Fitting an antibody to an acidic, partly hydrophobic face of a nucleotidyl transferase domain

This site posed a problem of mixed chemistry. On a helical stretch, exposed phenylalanines and a methionine lay among acidic side chains, and next to them ran a polar loop carrying a lysine. A binder had to cover the greasy patches without burying charges or backbone groups that it could not pair. The target was a polymerase nucleotidyl transferase domain-containing protein from Spirochaetota, possibly just one domain of it, and the binder was an antibody Fv.

Target sequence: MESANEIMNTILENKDRIKQYGVRKIGIFGSYARGEQNADSDVDLVAEFEDGAKNFDSYMELCFFLEEILHKKVDVLTPEGIDPLMKPGIEKETMYERL

Starting Fv: VH: QVQLQQSGPGLVKPSGTLSLTCAVSGASSGEILVISWVRQSPGRGLEWIGGIYQRGLAVYSPSLKSRVTMSVDQPKNQFSLHLTSVTAADTAVYYCARTLYADHYWGQGTLVTVSS VL: DIQLTQSPSSLSVSVGDRVTITCRASQAININLAWYQQKPGKAPKLLLYAASNLHSGVPSRFSGSGSGTDFTLTISSLQPEDFATYYCQHDDIVRFFGGGTKVEIK

In silico complex, binder last:
């Protein structure tokens, strides 16, 4: 099973393409960040877009590009889309990289 | 450069199905593409119909969701729109488009008239 | 659903005029608003995105402002090629267009 570090390394290997969607920072949280993932676990990601860069196309294309390079289902949140009640816990466990 | 070429019949009978195709050229076969469909009726302006990812996942406008489907023929990079149970209110120019801010292209538009 | 109300629906102006078009959203939409220009028989053309960012190749006489619910497109000195219909668009998970503003020669 892949680790969170292996997932992040694959993302960073593709950072030029991911930056074209307007993403400036990406983080891993959830089961991968806690080391609790199994073979069927979704990859939980937080994507921070450059101000104003997110639209329908950039969000959808990012999600599907990430699924293609990771060969896993992904769940991509933006900072503004995180449930306020869950946000402190998510931020505490998230492994971030600036692109 | 990416180009979007539309095709499909310009006349549809009431209660029938409107069917249009958008052929994408200038993109490699592994390239991730989201294609939207937008329509413009005389006097009412622009309306987003929905969008589809090249591997088949689609998101539809809430107002049209019950009557619209989209599909993709992935080997041909061809995206299709189907709208069922059409009425005169569906008479419009239909566009396919890629509207990523950094990579923004529209098809030429297809006038579809719903008339008996 | 989010509704976008453009004002005015049309205006008659002369070359050189300053033109101001407004777009009001029924709910707060942050800066997730784009502006399009459309000429008869042509597909819409992106002018601005994220309320104020000029799309590549758009002349600097076009500018945008606003956040939340109230947005403005300004043409500082109208040129002959600017006679067209202008649309605002909320662009996020779903997309909605305003009703358009026709800018025509006086």
């Amino acid at each position: 099973m892949e680790s969170a570090n292996e997932i992040m390394n694959t993302i960073l290997e593709n950072k030029d393409r991911i930056k074209q969607y307007g993403v400036r920072k990406i983080g891993i949280f959830g089961s991968y960040a806690r080391g609790e993932q199994n073979a069927d676990s979704d990859v939980d990601l937080v994507a921070e877009f450059e101000d104003g860069a997110k639209n329908f196309d950039s969000y959808m294309e990012l999600c599907f590009f990430l699924e293609e390079i990771l060969h896993k289902k992904v769940d991509v949140l933006t900072p503004e889309g995180i449930d306020p009640l869950m946000k402190p816990g998510i931020e505490k466990e998230t492994m971030y990289e600036r692109l | 450069q990416v180009q979007l070429q539309q095709s499909g019949p310009g006349l549809v009978k009431p209660s029938g199905t409107l069917s249009l195709t958008c052929a994408v050229s200038g993109a490699s076969s592994g390239e991730i593409l989201v294609i939207s469909w937008v329509r413009q009726s005389p006097g009412r302006g622009l309306e987003w119909i929905g969008g589809i990812y090249q591997r088949g996942l689609a998101v539809y406008s809430p107002s049209l969701k019950s009557r619209v489907t989209m599909s993709v023929d992935q080997p041909k990079n061809q995206f299709s729109l189907h709208l069922t149970s059409v009425t005169a209110a569906d008479t419009a120019v239909y566009y396919c488009a890629r509207t990523l801010y950094a990579d923004h292209y529209w098809g030429q538009g297809t006038l579809v008239t719903v008339s008996s | 659903d989010i509704q976008l109300t453009q004002s005015p629906s049309s205006l008659s102006v002369s070359v050189g005029d300053r033109v101001t078009i407004t777009c009001r959203a029924s709910q707060a939409i942050n800066i997730n608003l784009a502006w399009y220009q459309q000429k008869p028989g042509k597909a819409p053309k992106l002018l601005l995105y994220a309320a104020s960012n000029l799309h590549s190749g758009v002349p600097s006489r076009f500018s945008g402002s606003g956040s939340g619910t109230d947005f403005t497109l300004t043409i500082s000195s109208l040129q002959p090629e600017d006679f067209a219909t202008y649309y605002c668009q909320h662009d996020d998970i779903v997309r909605f267009f305003g009703g358009g503003t026709k800018v025509e020669i006086k």

Nothing here was measured: the structures were predicted, and each effect came from comparing the modelled interfaces. Binder residues carry H: for the heavy chain or L: for the light, target residues have no prefix, and numbering runs sequentially along each chain.

In the starting model, CDR-H1 and CDR-H2 covered the helical surface around E61 and F64, while CDR-H3 and CDR-L3 met the stretch from K54 to D57. Each variant was built on the best design so far, the reference, and compared with it.

For L:I93V with L:R95L, both in CDR-L3, the prediction was essentially unchanged binding. Valine, like isoleucine, only grazed F56. Leucine kept the arginine's contact with F56 but could not replace its salt bridge to D57. L:D91 gained contact with F56, while the hydrogen bonds from H:T99 to D57 and L:D91 to N55 disappeared, as did the L:D92 salt bridge to K54. The contacts do not explain why these losses cost so little. The starting design remained the reference.

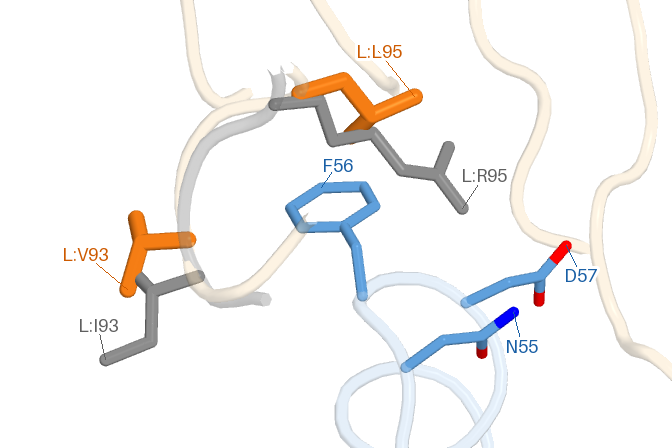
L:R95L and L:I93V near target N55, F56 and D57, with old side chains gray, new ones orange and target residues blue. In every panel, a dashed line is a polar contact in that particular model; the text counts only contacts that most of the models share.

By the model's reckoning, L:I31L with L:R95L made a weaker binder than the reference. L:I31, in CDR-L1, had only brushed G52, and L:R95 had met F56 and D57. The variant could not be placed reliably, so its contacts are unknown. Since L:R95L had just been tolerated with another partner, suspicion fell on L:I31L or the combination.

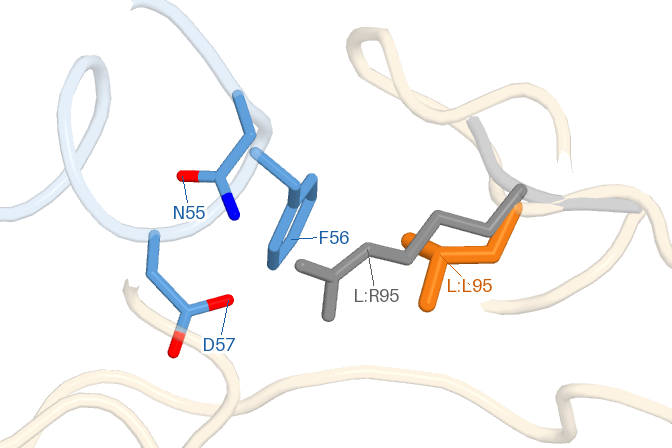
L:R95L near target N55, F56 and D57, with the variant laid onto the earlier design's pose.

With H:Y101S and L:R95V, the Fv was predicted to bind less readily, and no dependable pose emerged. The CDR-H3 tyrosine had rested against N55, and the arginine had reached F56 and D57. Shortening both may have withdrawn too much support from this segment, though their shares could not be separated.

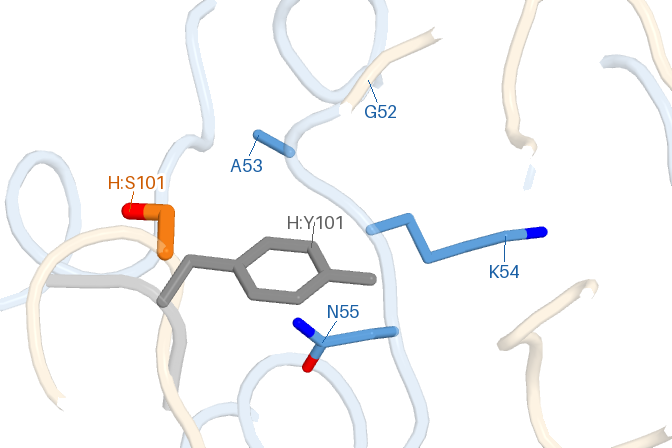
H:Y101S beside target G52, A53, K54 and N55.

H:Y53N, in CDR-H2, greatly improved predicted binding. The tyrosine had lain against F64; asparagine kept that contact and added a hydrogen bond to the backbone of M60. The pose shifted, bringing H:I32, H:Q54 and H:R55 onto F64, while H:I32 left F65 and H:V34 lost its packing and backbone hydrogen bond with E61. A small amide probably let the loop settle around F64 and anchored it there. This variant became the reference.

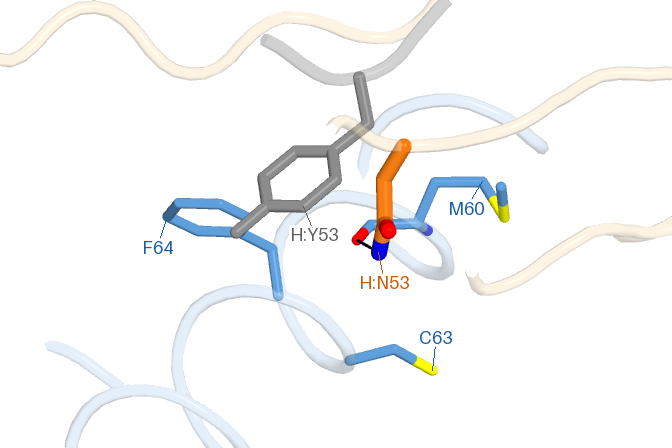
H:Y53N with target M60, C63 and F64.

For H:L57F with L:I93W, the call was weaker binding in the model. In the new reference, the CDR-H2 leucine touched M60 and C63, and L:I93 touched K54 and Y59. Phenylalanine kept only M60, and tryptophan moved to F56 and M60. H:V34 and H:R98 regained E61 and H:V59 regained F56, but the backbone hydrogen bonds from H:N53 to M60 and L:D91 to F56 were lost, along with the H:R55 contact with E68. The added bulk seemed to unseat the Fv.

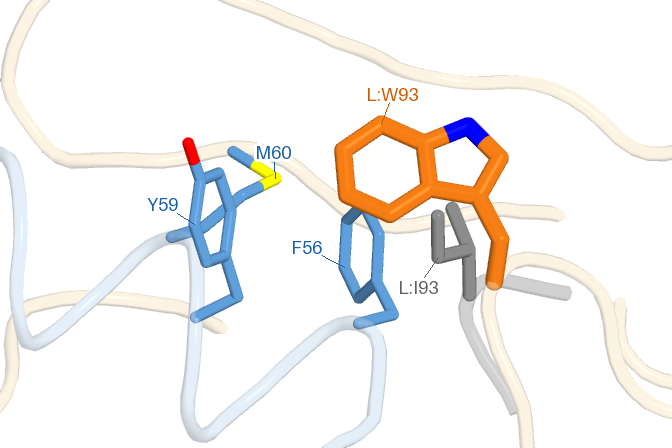
L:I93W near target F56, Y59 and M60, with the old binder laid onto the new pose.

The model judged the L:R95K variant a weaker binder than the reference. Lysine preserved both the F56 contact and the D57 salt bridge, so the local contacts did not explain it. Farther away, H:N53 lost its hydrogen bond to M60, H:R55 its packing against E68 and H:L57 its contact with C63, while starting contacts such as H:I32 with F65 and H:V34 with E61 returned. I read this as a drift toward the earlier pose.

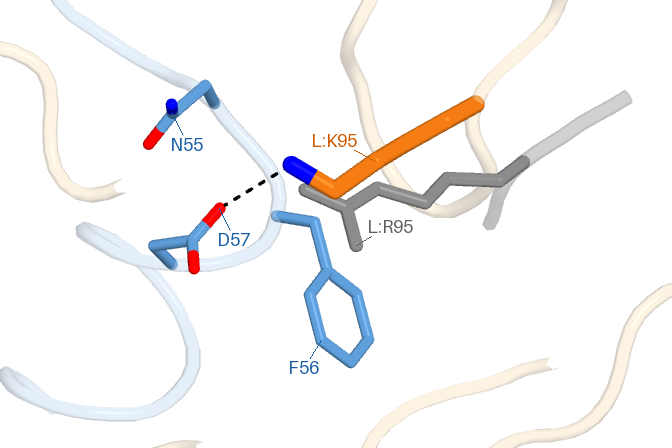
L:R95K with target N55, F56 and D57.

Carrying H:I32P and H:Y101N, the Fv was expected to bind much as before. Proline in CDR-H1 covered E61 and F64 as isoleucine had. Asparagine made no lasting contact, giving up the tyrosine's packing and hydrogen bond with N55. That interaction therefore looked dispensable, at least alongside the proline. Neither substitution was kept.

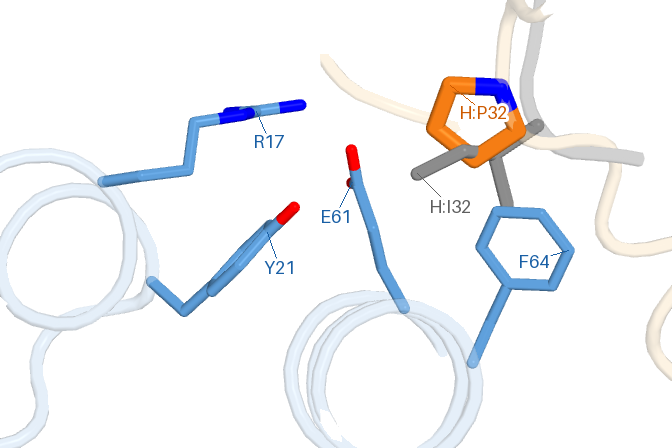
H:I32P near target R17, Y21, E61 and F64.

H:R55H with L:D92Q sharply worsened predicted binding and left no trustworthy pose. H:R55, in CDR-H2, had lain along F64 and formed salt bridges with E67 and E68. L:D92, in CDR-L3, had paired with K54 and made a main-chain hydrogen bond with F56. Histidine is short and mostly neutral, and glutamine is uncharged, so the pair probably removed charge pairing at both ends of the interface.

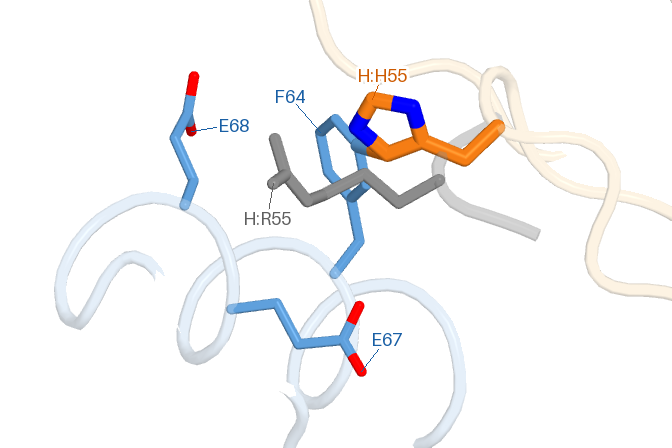
H:R55H near target F64, E67 and E68.

For H:L57M with L:N32G, the computed verdict was little change. Methionine held C63 but lost the leucine's contact with M60. In CDR-L1, glycine gave up only a faint touch on G52 and K54. A flexible hydrophobic side chain seemed adequate at H:57, but the reference stayed as it was.

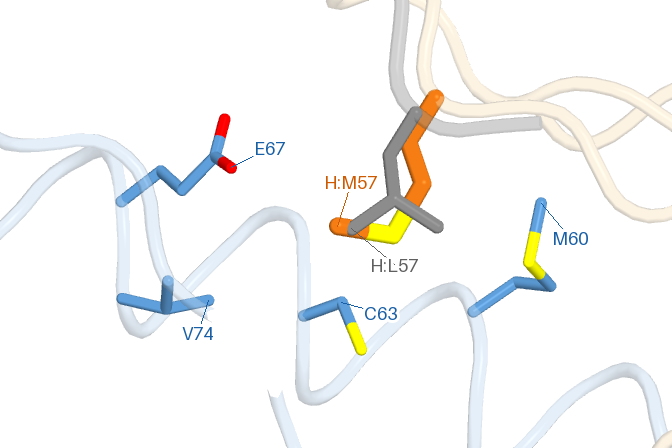
H:L57M near target M60, C63, E67 and V74.

As modelled, the variant with H:S36I and H:T99I was a weaker binder than the reference. Isoleucine at H:36, in CDR-H1, turned a marginal approach to F56 into real packing. At H:99, in CDR-H3, it replaced a hydrogen bond to D57 with a nonpolar contact, and H:N53 lost its bond to M60. Covering a carboxylate with hydrocarbon may have contributed, as may crowding near F56.

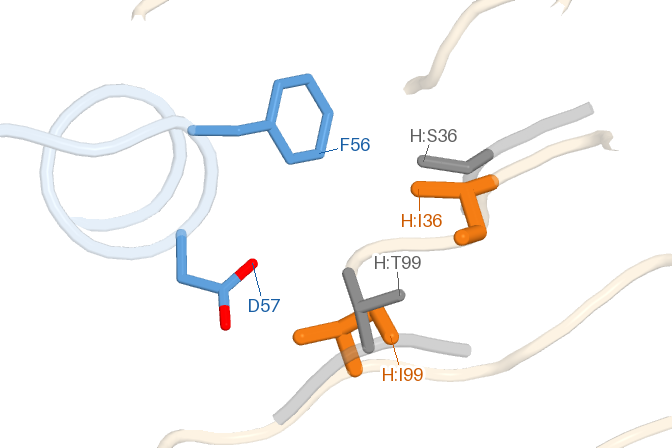
H:T99I and H:S36I beside target F56 and D57.

Given H:R55K and H:L100R, the Fv was predicted to bind more readily. Lysine still lay against F64, E67 and E68, with a salt bridge to E68 but no longer to E67. In CDR-H3, the leucine had scarcely reached D57 and E61, whereas arginine leaned against D57 and formed a salt bridge with E61. A long cation suits that acidic patch and is the likelier source of the gain, although neither substitution was tested alone. Both were carried into the new reference.

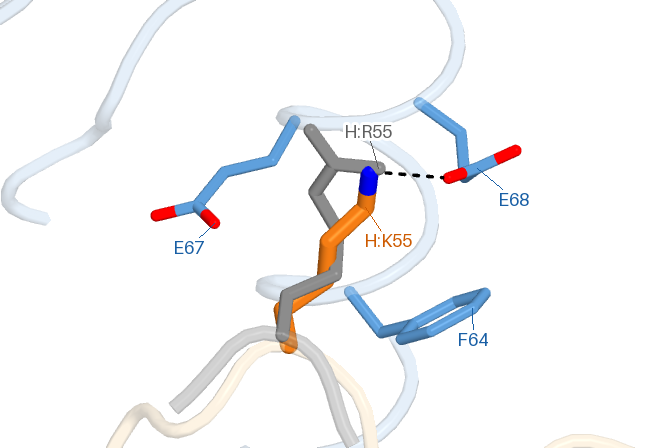
H:R55K with target F64, E67 and E68.

H:R100N with L:D91V greatly reduced predicted binding, and the model found no convincing placement. Asparagine lacks the reach and charge with which H:R100 had engaged D57 and E61. In CDR-L3, L:D91 had touched N55 and hydrogen-bonded to the F56 backbone, and a valine side chain cannot make such a bond. Either loss, or both, could have been responsible.

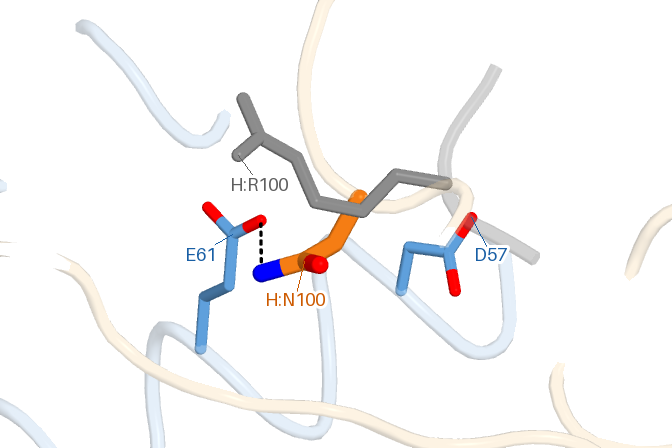
H:R100N near target D57 and E61.

For H:I32F, the prediction was a drop in binding. Isoleucine had covered E61 and F64; phenylalanine kept F64 but left E61 for R17 and F65. Taken with the proline variant, this suggested that a compact side chain sits better over E61 and F64 than a ring reaching beyond them.

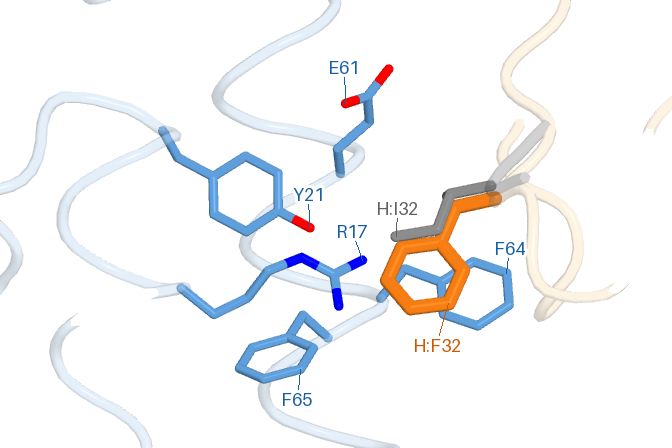
H:I32F among target R17, Y21, E61, F64 and F65.

By the model's estimate, H:G51R with L:I93Y made a far weaker binder than the reference, with no reliable pose. The CDR-H2 glycine had been just within reach of F56 and M60, where an arginine would probably bring both crowding and an unpaired charge. L:I93 had rested against Y59, and tyrosine added bulk there, as tryptophan had earlier. Neither was isolated.

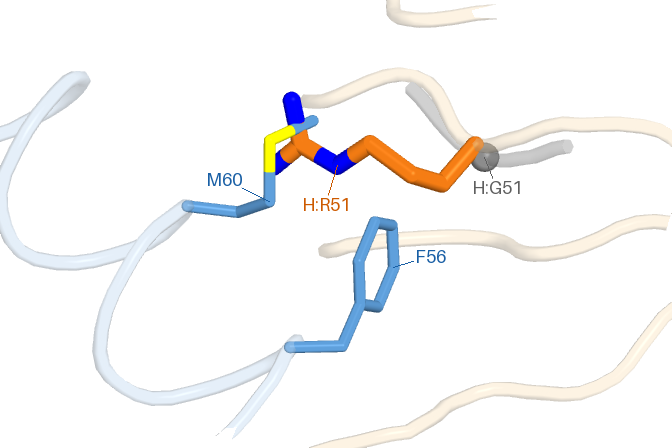
H:G51R near target F56 and M60, with the variant laid onto the earlier design's pose.

With L:D92A alone, the Fv was expected to bind far less readily. The main-chain hydrogen bond with F56 survived, but the salt bridge to K54 was gone. This pointed to the carboxylate itself and fitted the result of the variant containing L:D92Q. The bridge had lapsed harmlessly in the first variant, however, so its value may depend on the pose.

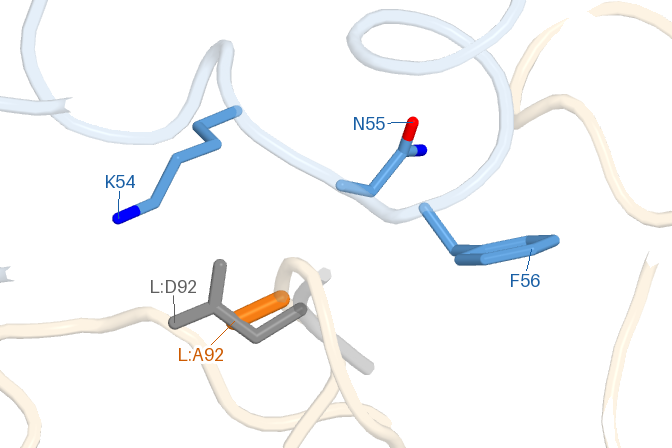
L:D92A with target K54, N55 and F56.

L:N32S left predicted binding about where it was. Asparagine had skimmed G52 and K54, and serine skimmed only K54. As with glycine earlier, this edge position appeared to contribute little, and the substitution was not kept.

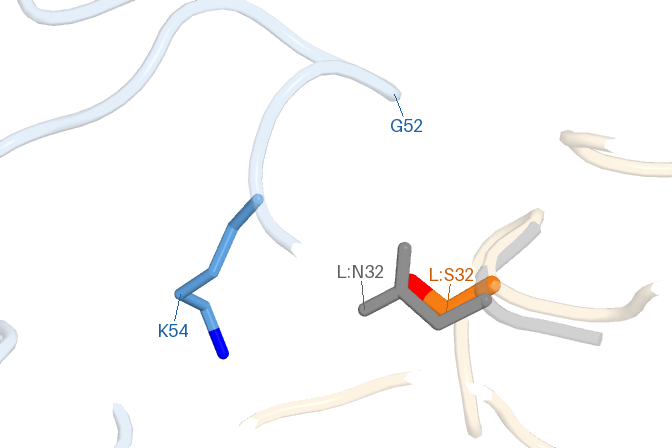
L:N32S near target G52 and K54.

For H:V34N, in CDR-H1, the model called binding level with the reference. Asparagine kept the valine's contacts with F56 and M60 and added a hydrogen bond to D57, while L:N32 gained one to the K54 backbone. Against that, H:N53 lost contact with F64, H:Y101 with N55 and L:I31 with G52. The gains and losses apparently cancelled, and valine stayed.

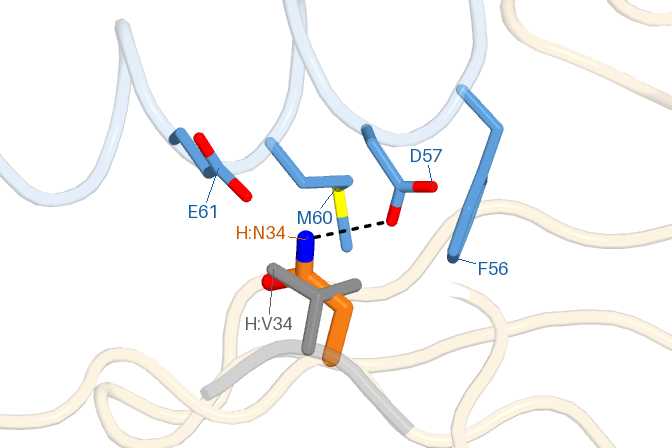
H:V34N with target F56, D57, M60 and E61.

The H:N53I variant was, by prediction, a weaker binder than the reference. Isoleucine touched M60, E61 and F64 but could not make the asparagine's hydrogen bond to the M60 backbone. H:I32 also came off E61, H:Q54 off F64 and H:K55 off E68. Since tyrosine and isoleucine both fared worse than asparagine, the position seemed to need a small hydrogen-bonding group more than hydrophobic surface.

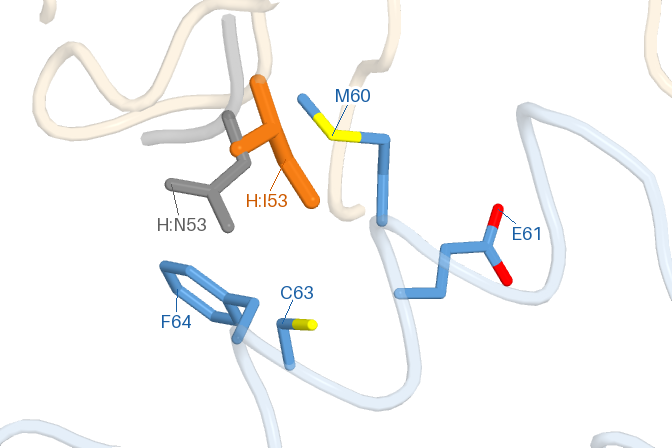
H:N53I with target M60, E61, C63 and F64.

The best design overall carried H:Y53N, H:R55K and H:L100R, with the light chain unchanged. Its interface was confidently modelled, and its predicted binding was far better than that of the start.

Final Fv: VH: QVQLQQSGPGLVKPSGTLSLTCAVSGASSGEILVISWVRQSPGRGLEWIGGINQKGLAVYSPSLKSRVTMSVDQPKNQFSLHLTSVTAADTAVYYCARTRYADHYWGQGTLVTVSS VL: DIQLTQSPSSLSVSVGDRVTITCRASQAININLAWYQQKPGKAPKLLLYAASNLHSGVPSRFSGSGSGTDFTLTISSLQPEDFATYYCQHDDIVRFFGGGTKVEIK

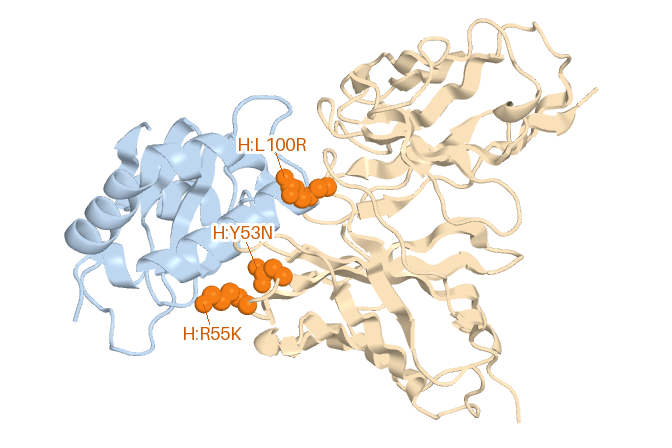
The whole final complex, with the target pale blue, the binder pale orange and side chains that differ from the start as orange spheres.

For this target, the predictions favored hydrophobic cover held in place by well-positioned polar groups. F56 and M60 were covered by H:V34 and H:V59, with H:W48 also on F56 and H:L57 bridging M60 and C63. F64 was surrounded by H:I32 and CDR-H2. The clearest preferences were asparagine at H:53, bonded to the M60 backbone, and aspartate at L:92, facing K54. Long cations suited the acidic residues: H:K55 at E68, H:R100 at E61 and L:R95 at D57, where arginine did better than lysine. Paired substitutions gave weaker support for keeping L:D91 and H:T99 polar and H:G51 small.

The predictions disfavored removing the L:92 charge, placing a hydrophobic residue at H:53 or putting phenylalanine at H:32. Aromatics at H:57 and L:93 were also suspect, though tested only in pairs. L:32 and H:34 tolerated the small replacements tried, without net gain. Extra contact was generally a poor trade when it cost the hydrogen bond to M60 or disturbed the packing around F64.